# Design review: a minibinder for a double zinc ribbon protein

The target is a double zinc ribbon domain-containing protein from Sphingomonadales.

Target sequence: MPLLSFLKAVSRPVIDYALPPRCPGCGIIVDAEDAFCLRCWSGMQFLSDPCCARCGLPFDYDMGEDSACGSCLADPPPFDTARAVLAYGDVARRVALRLKYGRRIGLARLIARQMARHVGISDPPPLVVPVPLHRWRLWWRGFNQSALIADHLGKLLGLDVDKHGLQRIRATKPLRAMDPKRRAKAVRGAFALAGNHRFKGRAVILIDDVHTSGATAAACARVLKRGGASSVHLLCWARALPGRDEAAD

Starting binder: QFEMLRAESIPELEHILAQAEEQYAEYLEVTAGDDSRGVRARRRLYRDAMAFIREELRRKRAAQ

Predicted complex (target, then binder):
Amino acid sequence: MPLLSFLKAVSRPVIDYALPPRCPGCGIIVDAEDAFCLRCWSGMQFLSDPCCARCGLPFDYDMGEDSACGSCLADPPPFDTARAVLAYGDVARRVALRLKYGRRIGLARLIARQMARHVGISDPPPLVVPVPLHRWRLWWRGFNQSALIADHLGKLLGLDVDKHGLQRIRATKPLRAMDPKRRAKAVRGAFALAGNHRFKGRAVILIDDVHTSGATAAACARVLKRGGASSVHLLCWARALPGRDEAAD
Amino acid sequence: QFEMLRAESIPELEHILAQAEEQYAEYLEVTAGDDSRGVRARRRLYRDAMAFIREELRRKRAAQ
């Protein structure tokens, strides 16, 4: 191996280590690793109680611990619960895109730490299952960002991660450009279980980075339930709110 | 490397193309102002793949 190639390989980690920490949202220099600057932090809308017991939609008032929103009462989703750390907005969009395209190695770890606060531990413990990418999208991106988040979450909480039992077997058009009726139809049949899956009798934490209409999560949850999962709990980093999407506000 | 796409149906290729277009637009946004060799190579990969899919769609549609 040429000496120059060896010297370059050795010197790169030292240079990277010496670089100051930068805000995950905008890239300006900050005081600590994995810290947002004040402007990006103030632009994030953290989600908490009170919220819909089923889908996690925030409420203006405390309506009781098990209250469901009108949409969930009218058309219950196939997942048992859904929770998100943030409402989707400009900061959340920039961080999610940087994760998707591999520009910040530590973003998945940061995201998983924030998501870990929403996980309840049960007996038997839940399986952590990422929403799969279709093979062509995986080929383009080189990795599945939800799988990377799931790995960090499982390591942090001591939970098993199953990255292969739930599979995306069909490509779909970008769902954001479709109305809700067309989104549900577009994902029909897009997911399947591996023949040797381990979901029977297990609670599943279904991981995604961004949750918009719920069509993808609903399709995954139906397939997991058909495979015998005892419960399915969606956990995502950011979700769209009604009347507020990535282009609104 | 794109040759495996020739086995896909017209509807599947349409879906794959739409996904590639979305990802390319997002990649351009994230890499705005970055003129590095790696970024240029990844942008070219997207463009070449989309061009391949468009030509394959043209060919399959003409055969119908």

All structures and binding outcomes here are computed predictions, not measurements.

## 1. I53K

I53K ranks lower than the starting design, which remains the template, the best design so far. Binder Ile53, in helix 2, only grazes target Trp140, yet the lysine variant cannot be placed reliably. A charge may be unwelcome beside that aromatic ring.

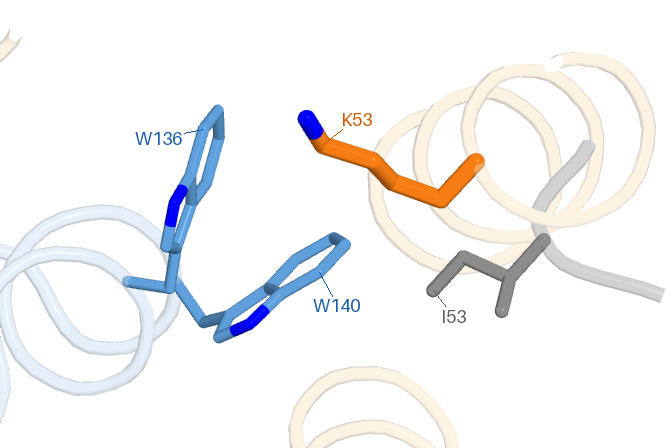
I53K near target Trp136 and Trp140, with the old side chain gray, the new one orange and target residues blue. The close-ups each come from a single predicted structure, whose polar contacts are dashed; only those that persist from model to model count as bonds in the text.

## 2. H15Y, E26D, Y46F

Together, H15Y, E26D and Y46F give a poorer predicted binder. In the template, His15 hydrogen-bonds to the backbone of target Ala171, Glu26 bonds to target Tyr101, and Tyr46 rests against target Trp140. The shorter aspartate may not reach its partner, but the variant's placement is uncertain and no single mutation can be blamed.

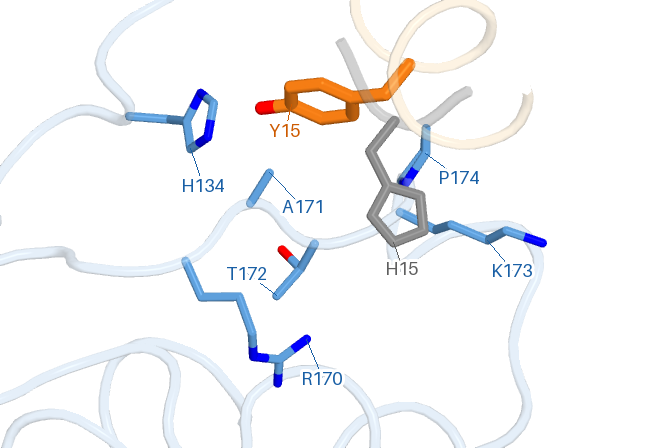
H15Y beside target His134 and the stretch from Arg170 to Pro174.

## 3. I16Y, Q19V, Y27S

The combination of I16Y, Q19V and Y27S is predicted to be damaging. Along helix 1, the original residues meet target Trp136, Arg137 and Tyr101, respectively. No dependable complex emerges. Serine removes an aromatic surface facing target Tyr101, a plausible cost, though the effects cannot be separated.

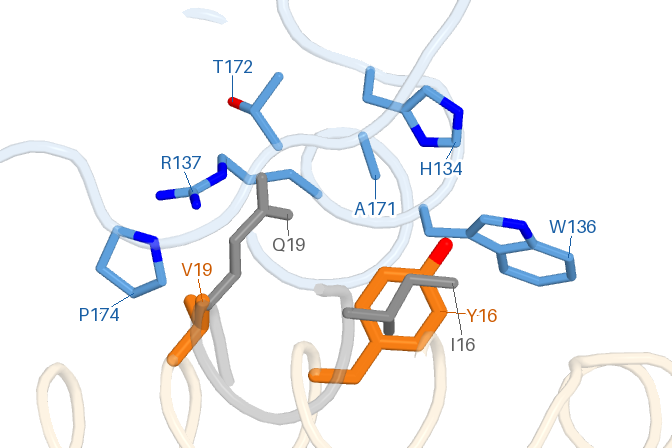
Q19V and I16Y near target Trp136, Arg137 and Thr172.

## 4. I16R

I16R ranks about level with the template and is not kept. Isoleucine lies against target Trp136, whereas arginine only brushes it. The binder shifts, losing contacts from its N-terminal loop while gaining others with target Pro174 and Arg103, which may compensate.

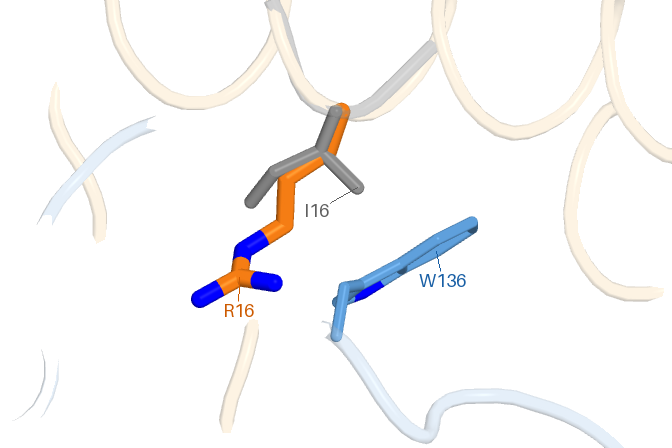
I16R beside target Trp136, with the old binder overlaid on the new pose.

## 5. L5E, E26N, Y46L

With L5E, E26N and Y46L, the design is less likely to bind, by the model. The replaced residues contact target Trp136, Tyr101 and Trp140, respectively. The mutations put a charge at a nonpolar contact, shorten and neutralize an acid, and remove a ring. Without a reliable structure, any of these could be responsible.

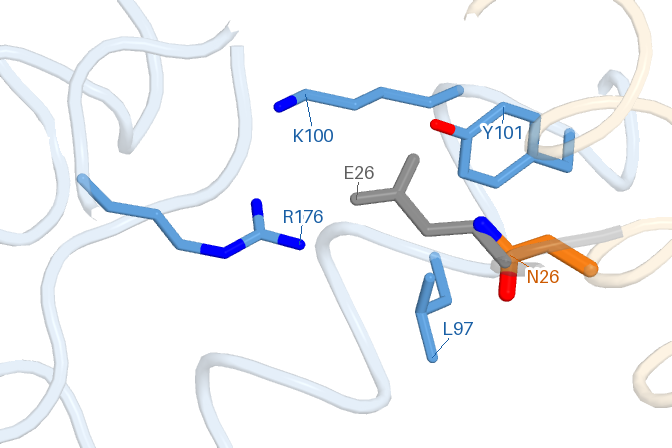
E26N among target Leu97, Lys100, Tyr101 and Arg176.

## 6. E8W

E8W is predicted to be tolerated, without gain, so the template stays. Glu8, in the binder's N-terminal loop, forms a salt bridge with target Arg135 and a hydrogen bond with target Trp136. Tryptophan merely skims target His134 and Trp136, suggesting that those polar links are dispensable.

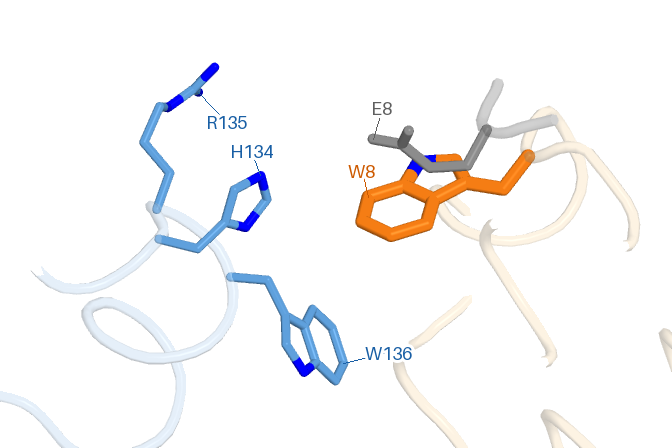
E8W beside target His134, Arg135 and Trp136.

## 7. E26V

E26V alone ranks worse. Binder Glu26 lies against target Leu97 and Tyr101 and hydrogen-bonds to the latter; with valine, the bound arrangement becomes uncertain. The site probably favors both glutamate's reach and its carboxylate, which also fits the poorer combinations containing aspartate or asparagine here.

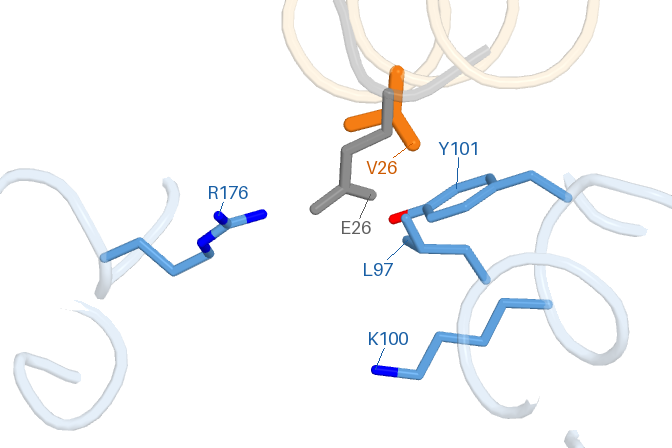
E26V among target Leu97, Lys100, Tyr101 and Arg176.

## 8. M4I, V30Q, Y46F

The variant carrying M4I, V30Q and Y46F ranks lower. In the template, Met4 touches target Trp136, Val30 sits against target Leu97 and Arg103, and Tyr46 meets target Trp140. Glutamine may be too long and polar for valine's place, but no trustworthy complex supports this, and the other mutations may contribute.

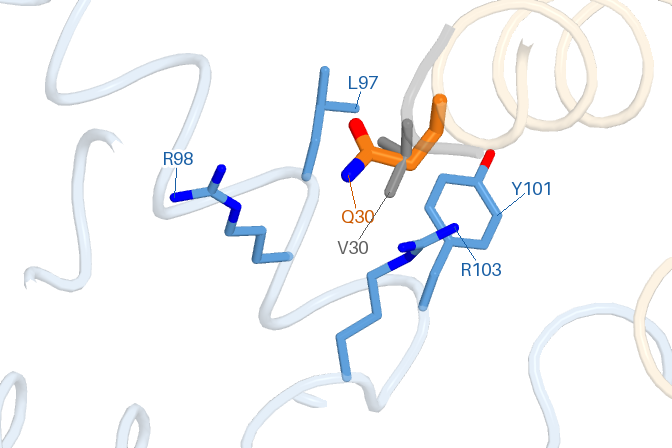
V30Q among target Leu97, Arg98, Tyr101 and Arg103.

## 9. Q19M

Q19M leaves the ranking essentially unchanged and is not carried forward. Binder Gln19 contacts target Arg137 and hydrogen-bonds to the backbone of target Thr172. Methionine keeps the arginine contact, loses the bond and reaches target Trp140, apparently an even trade of polar for nonpolar contact.

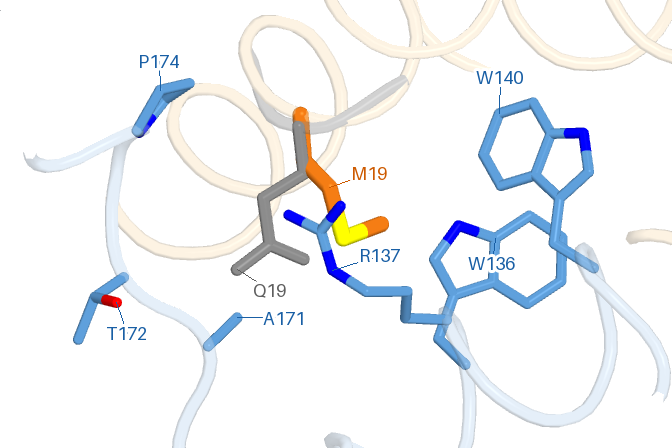
Q19M near target Arg137, Trp140 and Thr172.

## 10. A20G

A20G ranks far higher and becomes the template. Binder Ala20, in helix 1, presses against target Trp140, which glycine hardly touches. With the methyl gone, binder Ile16 gains both packing and a backbone hydrogen bond to that tryptophan, although binder His15 loses its bond to target Ala171.

Glycine usually costs helix stability, so the likely explanation is steric: removing the side chain lets the indole ring settle against the helix backbone.

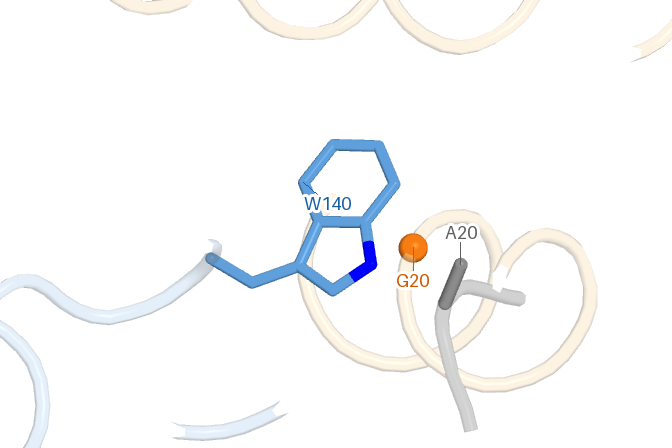
A20G facing target Trp140.

## 11. I16N

I16N ranks about the same as the new template and is not adopted. Asparagine retains the contact with target Trp136 and the backbone bond to target Trp140, while exchanging packing against Trp140 for a further hydrogen bond. As with arginine earlier, this suggests that binder position 16 need not be hydrophobic.

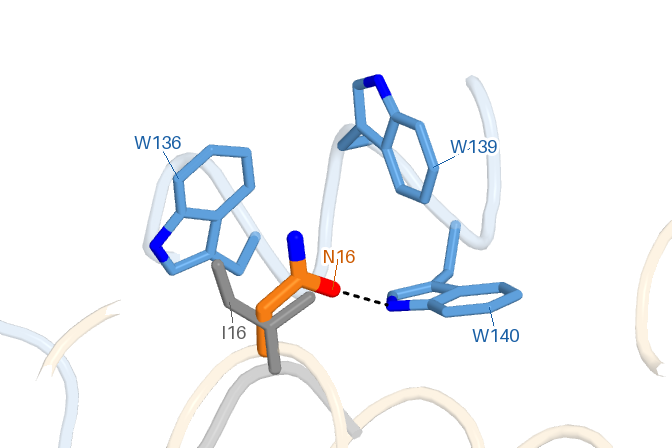
I16N among target Trp136, Trp139 and Trp140.

## 12. H15I

H15I makes a better predicted binder and joins A20G in the template. Binder His15 contacts only target Lys173 at this stage, whereas isoleucine lies along Ala171, Thr172 and Lys173 of that target loop. Binder Gln19 also regains its bond to the backbone of target Thr172. A branched aliphatic side chain seems to fit this loop more snugly than an imidazole.

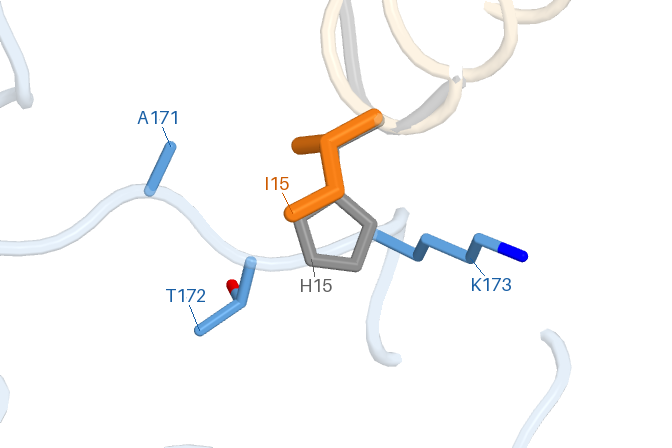
H15I against target Ala171, Thr172 and Lys173.

## 13. Y46W

Y46W is predicted to be damaging. Binder Tyr46, in helix 2, leans on target Trp140; tryptophan additionally reaches target Phe6 and Tyr101. However, binder Gln23 loses its bond to the backbone of target Trp140, and binder Val30 loses contact with target Arg98 and Tyr101. The larger ring may gain surface by unseating helix 1.

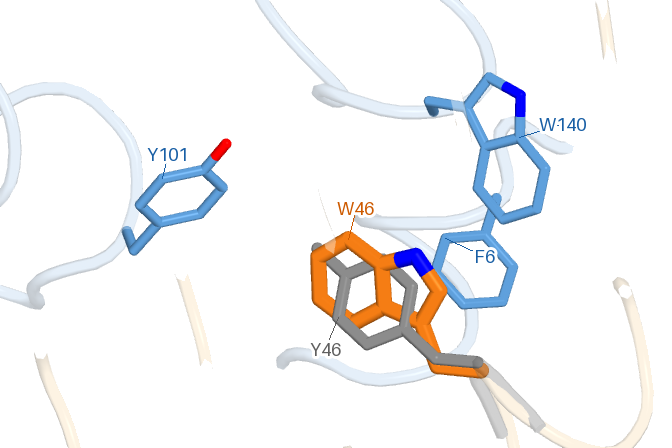
Y46W with target Phe6, Tyr101 and Trp140, the old binder overlaid on the new pose.

## 14. M4E, E8V, Q23D

M4E, E8V and Q23D together rank higher, and all enter the template. Binder Gln23 hydrogen-bonds to target Arg141 and the Trp140 backbone. Aspartate instead forms salt bridges with target Arg137 and Arg141, and adds a hydrogen bond to its existing contacts with target Tyr101.

In the binder's loop, Glu4 bonds to target Trp139 where methionine touched target Trp136, and Val8 stays against Trp136 but gives up the bridge to target Arg135. An acid beside the paired arginines is an attractive explanation, but no variant isolates it.

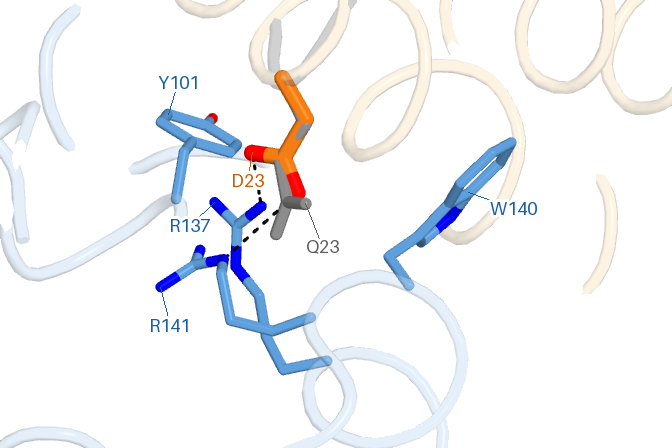
Q23D among target Tyr101, Arg137, Trp140 and Arg141.

## 15. F2L, L5F, V39L

Adding F2L, L5F and V39L yields a poorer predicted binder. Binder position 2 still touches target Trp139, Phe5 adds target Leu3 to its tryptophan contacts, and Leu39 loses valine's faint contact with target Arg103. Binder Glu4 no longer bonds to target Trp139, so the loop may be rearranging unfavorably, though the cause is unresolved.

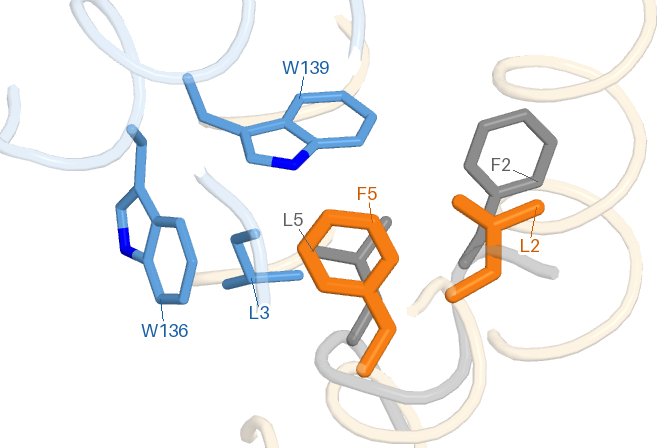
L5F and F2L near target Leu3, Trp136 and Trp139.

## 16. A18K

A18K ranks worse than the template. Both alanine and lysine at this helix 1 position touch target Pro174, so the contacts do not explain the result. Repulsion from nearby target Lys173 is one possibility.

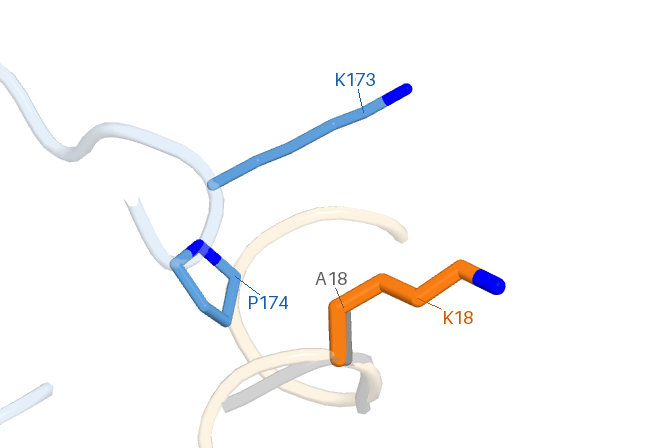
A18K beside target Lys173 and Pro174.

## 17. E29N

By the model, the E29N variant is less likely to bind. Binder Glu29 forms a salt bridge with target Arg93 and rests on target Leu97; the shorter, neutral asparagine scarcely reaches the arginine. Binder Asp23 and Val30 also lose contacts, suggesting that the bridge anchors this end of helix 1.

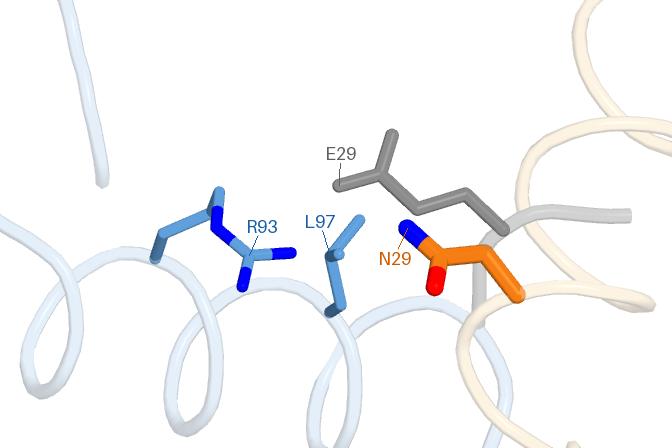
E29N beside target Arg93 and Leu97.

## 18. V8S, V39A, R42I

Combined, V8S, V39A and R42I rank lower, leaving the template unchanged. Serine keeps little of valine's contact with target Trp136, alanine has no stable partner, and isoleucine cannot reproduce binder Arg42's hydrogen bond to the backbone of target Tyr101. These losses may outweigh binder Glu4's new salt bridge with target Arg135, though their individual costs are unknown.

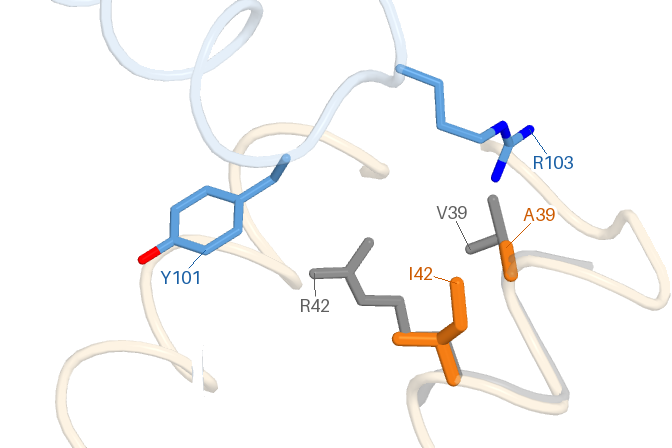
R42I and V39A near target Tyr101 and Arg103.

## The best design and what the target favors

Variant 14 is the best overall. It carries M4E, E8V, H15I, A20G and Q23D, ranks far higher than the start, and has a confidently predicted interface.

Final binder: QFEELRAVSIPELEIILAQGEEDYAEYLEVTAGDDSRGVRARRRLYRDAMAFIREELRRKRAAQ

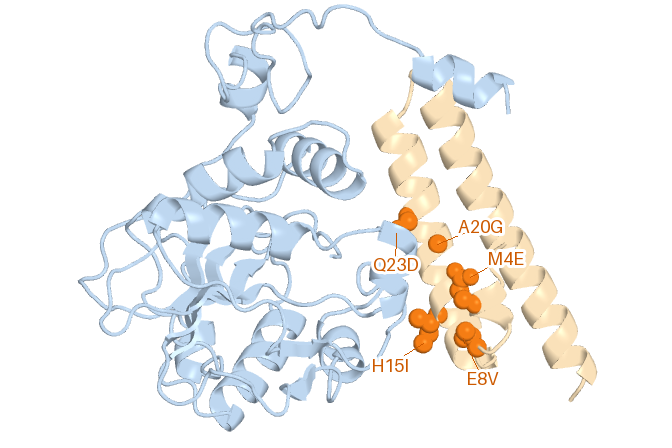
The final complex, with the target pale blue, the binder pale orange and side chains that differ from the start as orange spheres.

Above all, the predictions favor room for target Trp140. Glycine at binder position 20 appears to provide it, while binder Ile16, Tyr46, Ala49 and Ile53 surround the ring. They also favor isoleucine at binder position 15, along the target's Ala171 to Lys173 loop.

Acids along helix 1 appear to suit the target's basic surface. Binder Glu26 pairs with target Lys100 and Tyr101, and binder Glu29 with target Arg93, each supported by a single mutation. Binder Asp23, facing target Arg137 and Arg141, is supported only in combination. So are a compact nonpolar residue at binder position 30, the hydrogen-bond donor Arg42, and the nonpolar loop residues Phe2, Leu5 and Val8 over target Trp136 and Trp139. Binder positions 8, 16 and 19 tolerate some changes of chemistry.

The predictions disfavor lysine at binder positions 18 and 53, tryptophan at 46, and shorter, neutral replacements for the glutamates at 26 and 29. Reaching more target residues is not enough in itself: variants that add bulk while losing existing hydrogen bonds can be poorer predicted binders.